# Editing a minibinder against an SMI1/KNR4 family protein

The target was an SMI1/KNR4 family protein from Comamonadaceae.

Target sequence: MHALVELVARWRNEGLDLAEPVSAAQVQAVFSKLGATATPDVLAMYAAIGGMHEMDRELWCLWPLELIERENVDSSPDGVLFADYMINCWCYRLKNNGDGTSAVWVDPPDGSSSVPVARTLAEFFELYKTDATQLLDPAASQ

Starting minibinder, 63 residues: MFEEFIEELRELFKERGFNEDKVEKFIKKMEKRPVEEKIKKLDKNTIEELIKKIVEVLEEYLK

Co-folded model of the target and the binder:
């Protein structure tokens, strides 16, 4: 999660309106309501940043818990929505790997099925920091 | 403001000849999400630039 620490510092330097960090108990309470379990890496993410109240300059938004709870009410078992790019053009889901990490999947803008973009949350933030284009259409490489 | 945003997107998608079924799916997806909250913090010039960028970026996906 080193990339996330650097991203949070960048977002603060840019003057973005960031949500306060939240406790593991608060994160698990929200995820449990959604029929999911927040993995340790998801807990660590929300301990570093409670989400964003606005988009960053590249139009990415990491969701605060209130938005996660509101947007996942009708969720299926496809994973928990937690982020978006380009004002919901791409939406990102957390899917429990069963090993203490969560994978990241994307709902593409054309309405096709969700596809994986990162094997873990740490990889997701590394890609976002270094080459975010890989988060938009990994199926194009197939 | 939000309704105008959606209608302007819809008009530009039509002008560009985007696939009607894909456009409708995309618009319904946006209507379900809290787009209004993100847009209300933006001024009109920024919203216009965002609309143009969205149309430009989505051409590959919605054609």
């Amino acid at each position: 999660m080193h990339a996330l620490v650097e991203l949070v510092a960048r977002w603060r330097n840019e003057g973005l309106d960031l949500a306060e960090p939240v406790s593991a108990a608060q994160v698990q309470a929200v995820f449990s309501k959604l029929g999911a379990t927040a993995t340790p890496d998801v807990l660590a993410m929300y301990a570093a940043i409670g989400g964003m109240h606005e988009m960053d300059r590249e139009l990415w938004c990491l969701w605060p818990l209130e938005l996660i709870e509101r947007e996942n009410v009708d969720s299926s078992p496809d994973g928990v929505l937690f982020a978006d790019y380009m004002i919901n053009c791409w939406c990102y889901r957390l899917k429990n790997n069963g090993d203490g990490t969560s994978a990241v999947w994307v709902d593409p803008p054309d309405g096709s099925s969700s596809v994986p973009v990162a094997r873990t949350l740490a990889e997701f933030f590394e890609l976002y920091k270094t080459d975010a284009t890989q988060l938009l259409d990994p199926a194009a490489s197939q | 403001m939000f309704e105008e945003f959606i209608e302007e997107l819809r008009e530009l998608f039509k002008e560009r000849g985007f696939n009607e079924d894909k456009v409708e799916k995309f618009i319904k997806k946006m209507e379900k999400r809290p787009v209004e909250e993100k847009i209300k913090k933006l001024d009109k010039n920024t919203i216009e630039e965002l609309i143009k960028k969205i149309v430009e970026v989505l051409e590959e996906y919605l054609k």

All structures and binding outcomes here were computed, not measured in experiments.

## Candidate 1: I39L and K53L

In the starting binder, I39 in helix 3 grazed target I87, and K53 in helix 4 lay against target L59 and M86. The pair came out ahead in the prediction and became the baseline. L39 still only grazed I87, L53 kept the M86 contact, and binder K38 reached target M55. Leucine may have suited the nonpolar M86 better than lysine did, but neither edit was tested alone.

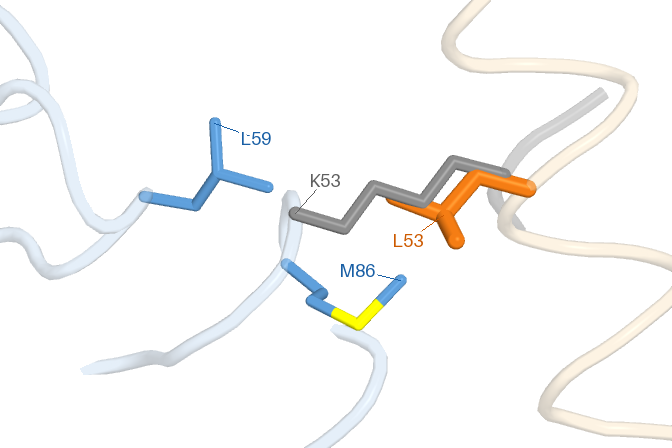
K53L beside target L59 and M86, with the old side chain in gray, the new one in orange and target residues in blue. These views use one predicted model apiece and draw its polar contacts as dashes; the description keeps to bonds found in a majority of the models.

## Candidate 2: L50D and I54L

Both edits fell in helix 4, where L50 touched target L59 and I54 touched target C89. This candidate came out behind the baseline. D50 stayed against L59, and L54 met both M86 and C89 on the target. The cost of placing a carboxylate beside a leucine could explain the loss, though I54L may have shared the blame.

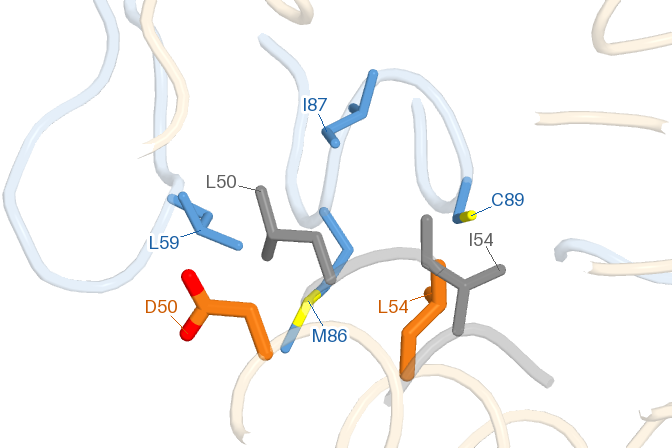
I54L and L50D with target L59, M86, I87 and C89.

## Candidate 3: L53V

Binder L53, resting on target M86, was shortened to valine. The prediction put it behind. V53 still touched M86, so the contacts offered no explanation; valine's weaker preference for helices was a possible cause.

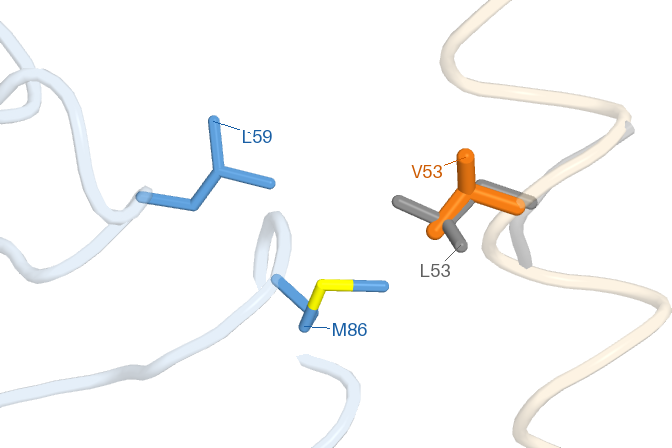
L53V near target L59 and M86.

## Candidate 4: R33W

R33, in the binder loop after helix 2, lay against the similarly charged target R70. Tryptophan there came out behind. W33 contacted target C61, W63, L67 and N88, while binder M30 and V35 both lost N88. The bulky ring may have made its contacts at its neighbours' expense.

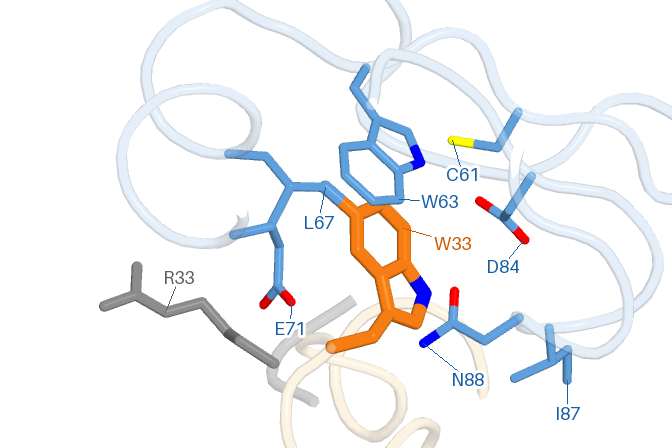
R33W among target residues including C61, W63, L67 and N88.

## Candidate 5: V35F and K38N

Loop residue V35 touched target I87 and N88. K38, in helix 3, formed a salt bridge with target D84 and ran alongside M55, C61 and I87. Together the edits fell behind in the prediction. F35 kept only I87, N38 had no stable partner, and binder K29 lost its hydrogen bond to the target C89 backbone. Losing the salt bridge was a plausible cause, although the larger ring at 35 could also have mattered.

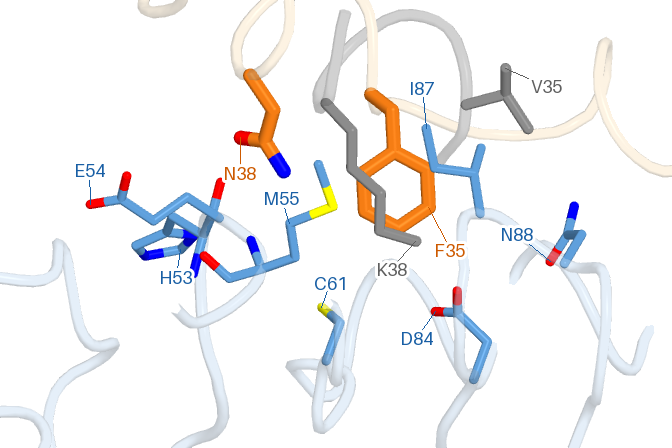
K38N and V35F with target residues including M55, D84, I87 and N88.

## Candidate 6: Y61G

Near the end of helix 4, binder Y61 leaned on target W90 and P109. Its replacement with glycine came out behind. No reliable binding arrangement was predicted, leaving no new contacts to interpret. Glycine probably both removed useful aromatic packing and loosened the helix.

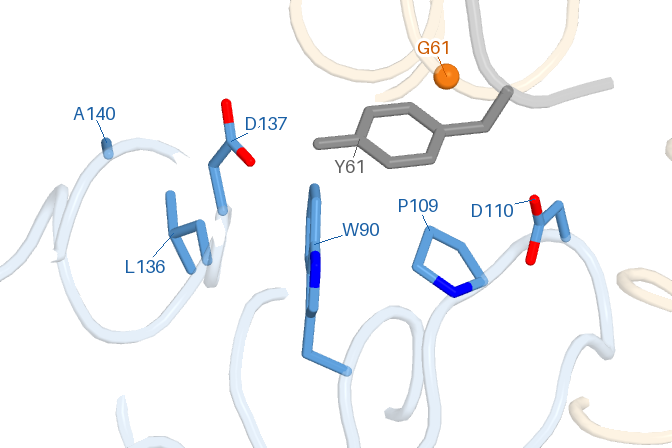
Y61G with target W90, P109, D110 and nearby residues.

## Candidate 7: K38F

This edit put phenylalanine in place of the binder lysine that paired with target D84 and touched M55, C61 and I87. The candidate finished behind the baseline. F38 settled against target M55 and L59, and binder R33 took over the salt bridge to D84. Binder M30 and V35 lost target N88, and binder K29 lost its bond to the target C89 backbone. A positive charge supplied from the loop apparently could not substitute for one at position 38.

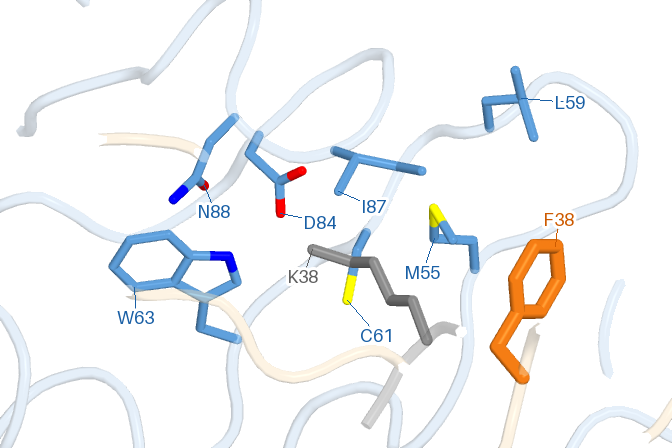
K38F with target residues including M55, L59, C61 and D84.

## Candidate 8: L42E

L42, in the binder loop after helix 3, made only glancing contact with target M55. With glutamate there, the design came out behind in the prediction. E42 likewise skimmed M55, while binder K38 lost M55 and binder M30 lost target N88. The cost may therefore have been indirect.

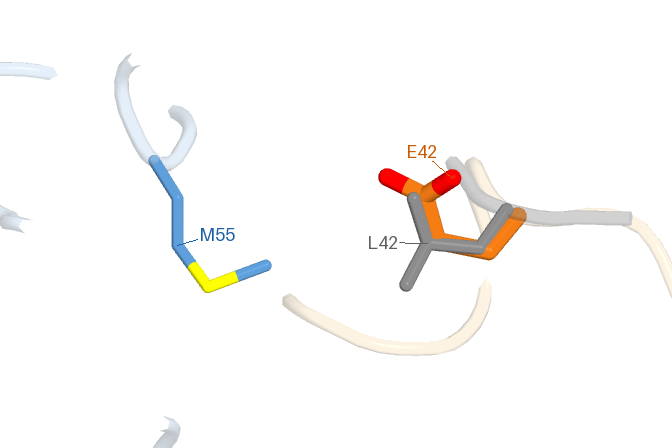
L42E beside target M55.

## Candidate 9: L42D

The same leucine, at the fringe of target M55, was changed to aspartate. The prediction came out about level, and the baseline kept L42. D42 sat against M55, and salt bridges formed from binder R33 to target E71 and from binder K44 to target E54. However, binder D43 approached the similarly charged E54, and binder L53 lost target M86. These gains and losses may have cancelled.

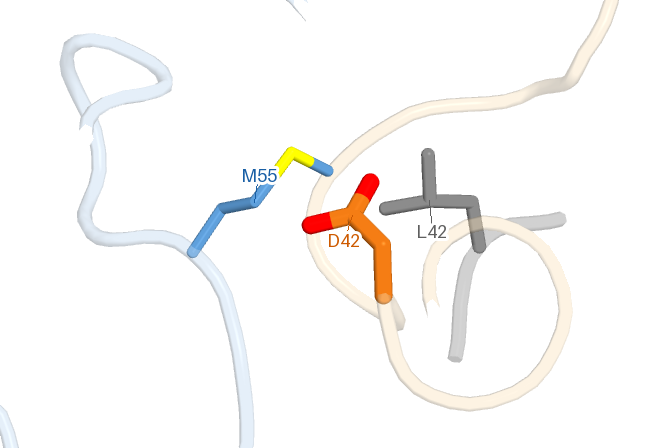
L42D beside target M55.

## Candidate 10: L39M and L42I

Binder L39 and L42 lightly brushed target I87 and M55, respectively. Changing both left the candidate behind. I42 rested on M55, but M39 found no lasting contact, and binder K38 lost target M55 and C61. Disturbed packing around helix 3 was a possible reason, with neither edit separable from the other.

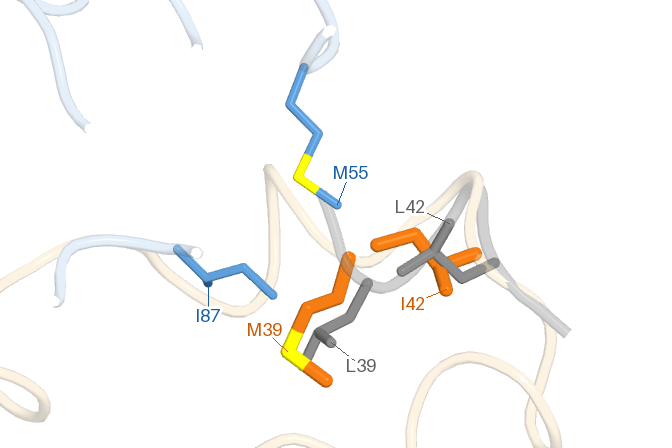
L42I and L39M with target M55 and I87.

## Candidate 11: L58F

In helix 4, L58 nestled against target W90 and P109. Phenylalanine came out far behind in the prediction. The binder could no longer be placed on the target with confidence, suggesting that a space suited to leucine could not accommodate a larger, rigid ring.

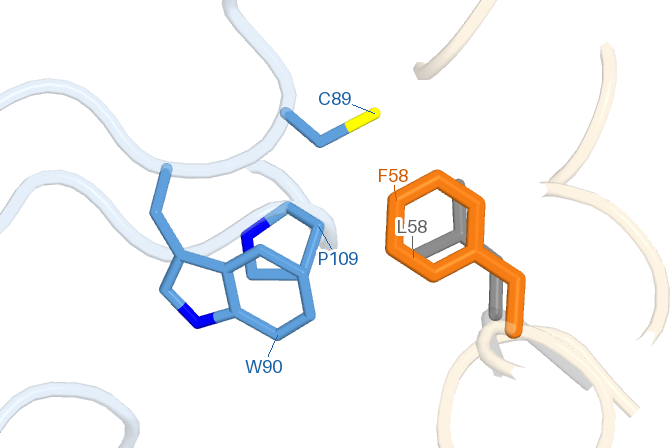
L58F with target C89, W90 and P109.

## Candidate 12: K38R and V57P

Binder K38 paired with target D84 and touched M55, C61 and I87, while V57 in helix 4 contacted target M86 and W90. The combination landed behind the baseline. R38 kept the salt bridge and C61, and P57 kept valine's partners, but binder L53 lost M86. Proline lacks the backbone NH needed for helical hydrogen bonding, making it the likelier culprit, though this candidate alone could not show that.

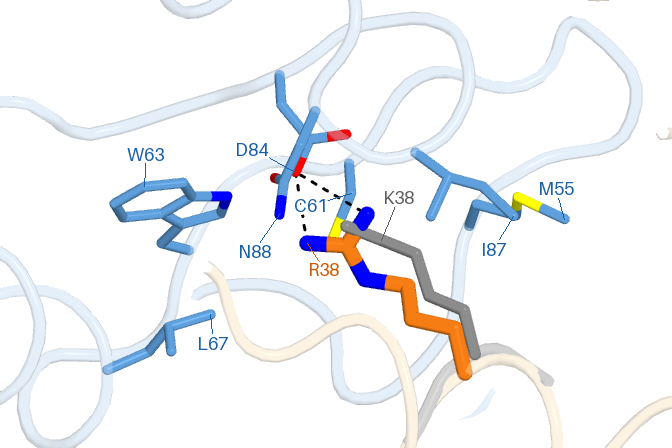
K38R with target residues including M55, C61, D84 and I87.

## Candidate 13: L39Q

Binder L39, only just in reach of target I87, became the polar glutamine. It came out behind. Q39 remained marginal to I87, binder K38 added packing against target D84, and binder M30 lost target N88. These small shifts did not clearly account for the result.

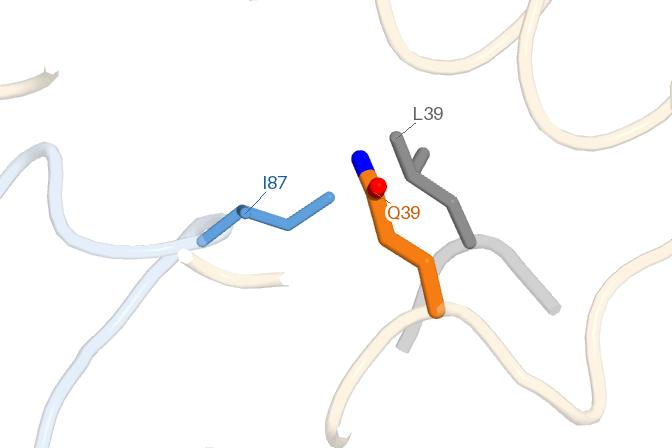
L39Q beside target I87.

## Candidate 14: L42V and Y61F

Binder L42 skimmed target M55, and binder Y61 lay against target W90 and P109. The prediction placed the double edit behind. V42 and F61 kept the same contacts, which left the loss unexplained. Either the missing tyrosine hydroxyl or the β-branched residue in the loop could have contributed.

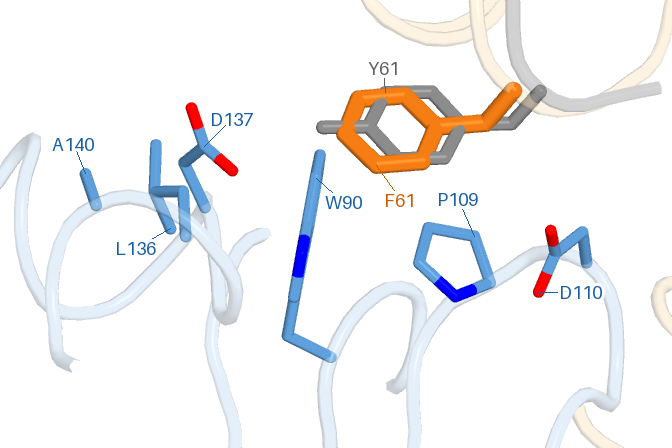
Y61F with target W90, P109, D137 and nearby residues.

## Candidate 15: K29H

From helix 2, K29 hydrogen-bonded to the target backbone at N88, C89 and P108. Histidine came out far ahead in the prediction and joined I39L and K53L in the baseline. H29 bonded to the N88 and C89 backbone and also lay against target D107, while binder M30 gained target C89. Binder K38 lost target M55 and C61, and binder Y61 lost target P109. The compact imidazole ring probably fitted this stretch better than a flexible lysine, offering a flat packing surface along with hydrogen bonds.

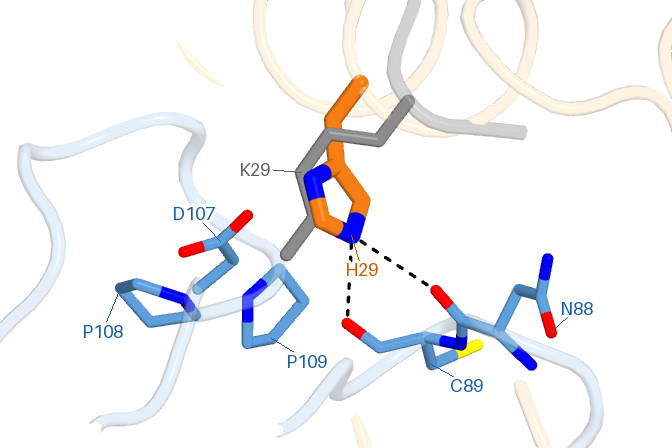
K29H, with the old binder overlaid on the new pose, beside target N88, C89, D107, P108 and P109.

## Candidate 16: F26W

F26, also in helix 2, contacted target C89 and P109. Enlarging it to tryptophan put the candidate far behind the new baseline. W26 retained only P109, binder I54 lost target M86 and C89, and binder R33 lost target E71. The larger indole may have wedged neighbouring parts of the interface apart.

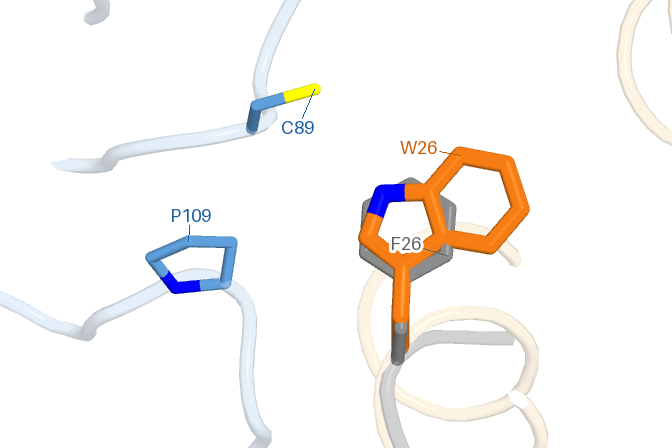
F26W with target C89 and P109.

## Candidate 17: K38R

In the baseline carrying H29, binder K38 engaged the target only through its salt bridge with D84. Arginine, this time as a lone edit, came out ahead in the prediction and was kept. R38 preserved the bridge, touched target I87 and hydrogen-bonded to target N88. Binder L39 also settled onto I87, although binder E37 lost its salt bridge with target R70. The broad guanidinium group likely helped by engaging D84 and N88 together. The result also pointed toward V57P as the problem in candidate 12, though the baselines differed.

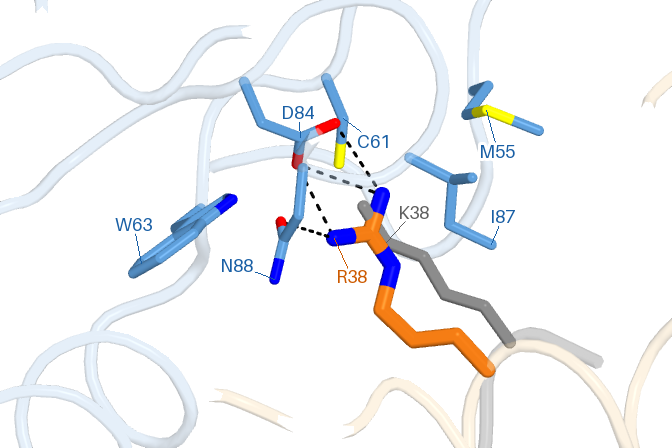
K38R with target residues including D84, I87 and N88.

## The final design

Candidate 17 was the best overall. Carrying K29H, K38R, I39L and K53L, it came out far ahead of the starting design in the prediction, with a confidently modelled interface.

Final sequence: MFEEFIEELRELFKERGFNEDKVEKFIKHMEKRPVEERLKKLDKNTIEELIKLIVEVLEEYLK

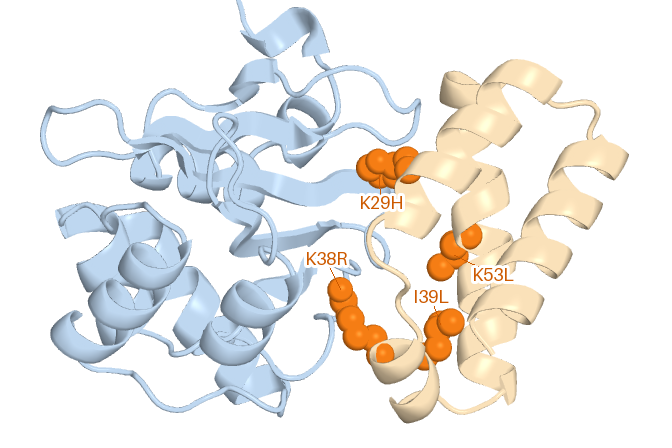
The whole final complex, with the target in pale blue, the binder in pale orange and side chains that differ from the start as orange spheres.

## What this target wanted from a binder

The predictions favored polar anchors around the target's M86 to W90 stretch. Histidine at binder position 29 gave the largest gain, and in the final model it bonded to the backbone of target N88, C89 and P108. At binder position 38 they favored a positive charge facing target D84, with arginine ahead of lysine once H29 was present.

Around these anchors, the favored design used closely fitted nonpolar side chains. Binder F26 and L58 met target P109, while binder M30, V35, L39 and L50 covered target I87 to C89. Along helix 4, binder L53, I54 and V57 lay on target M86, and V57, L58 and Y61 lay on target W90.

The predictions argued most strongly against enlarging binder F26 to tryptophan or L58 to phenylalanine. They also disfavored tryptophan at 33, loss of the charge at 38, glutamine at 39, glutamate at 42, and poor helix formers in helix 4, although proline was tried only in a pair. No candidate with an edit at 42 came out ahead. New contacts alone did not ensure better predicted binding, particularly when they displaced existing ones at target N88 and C89.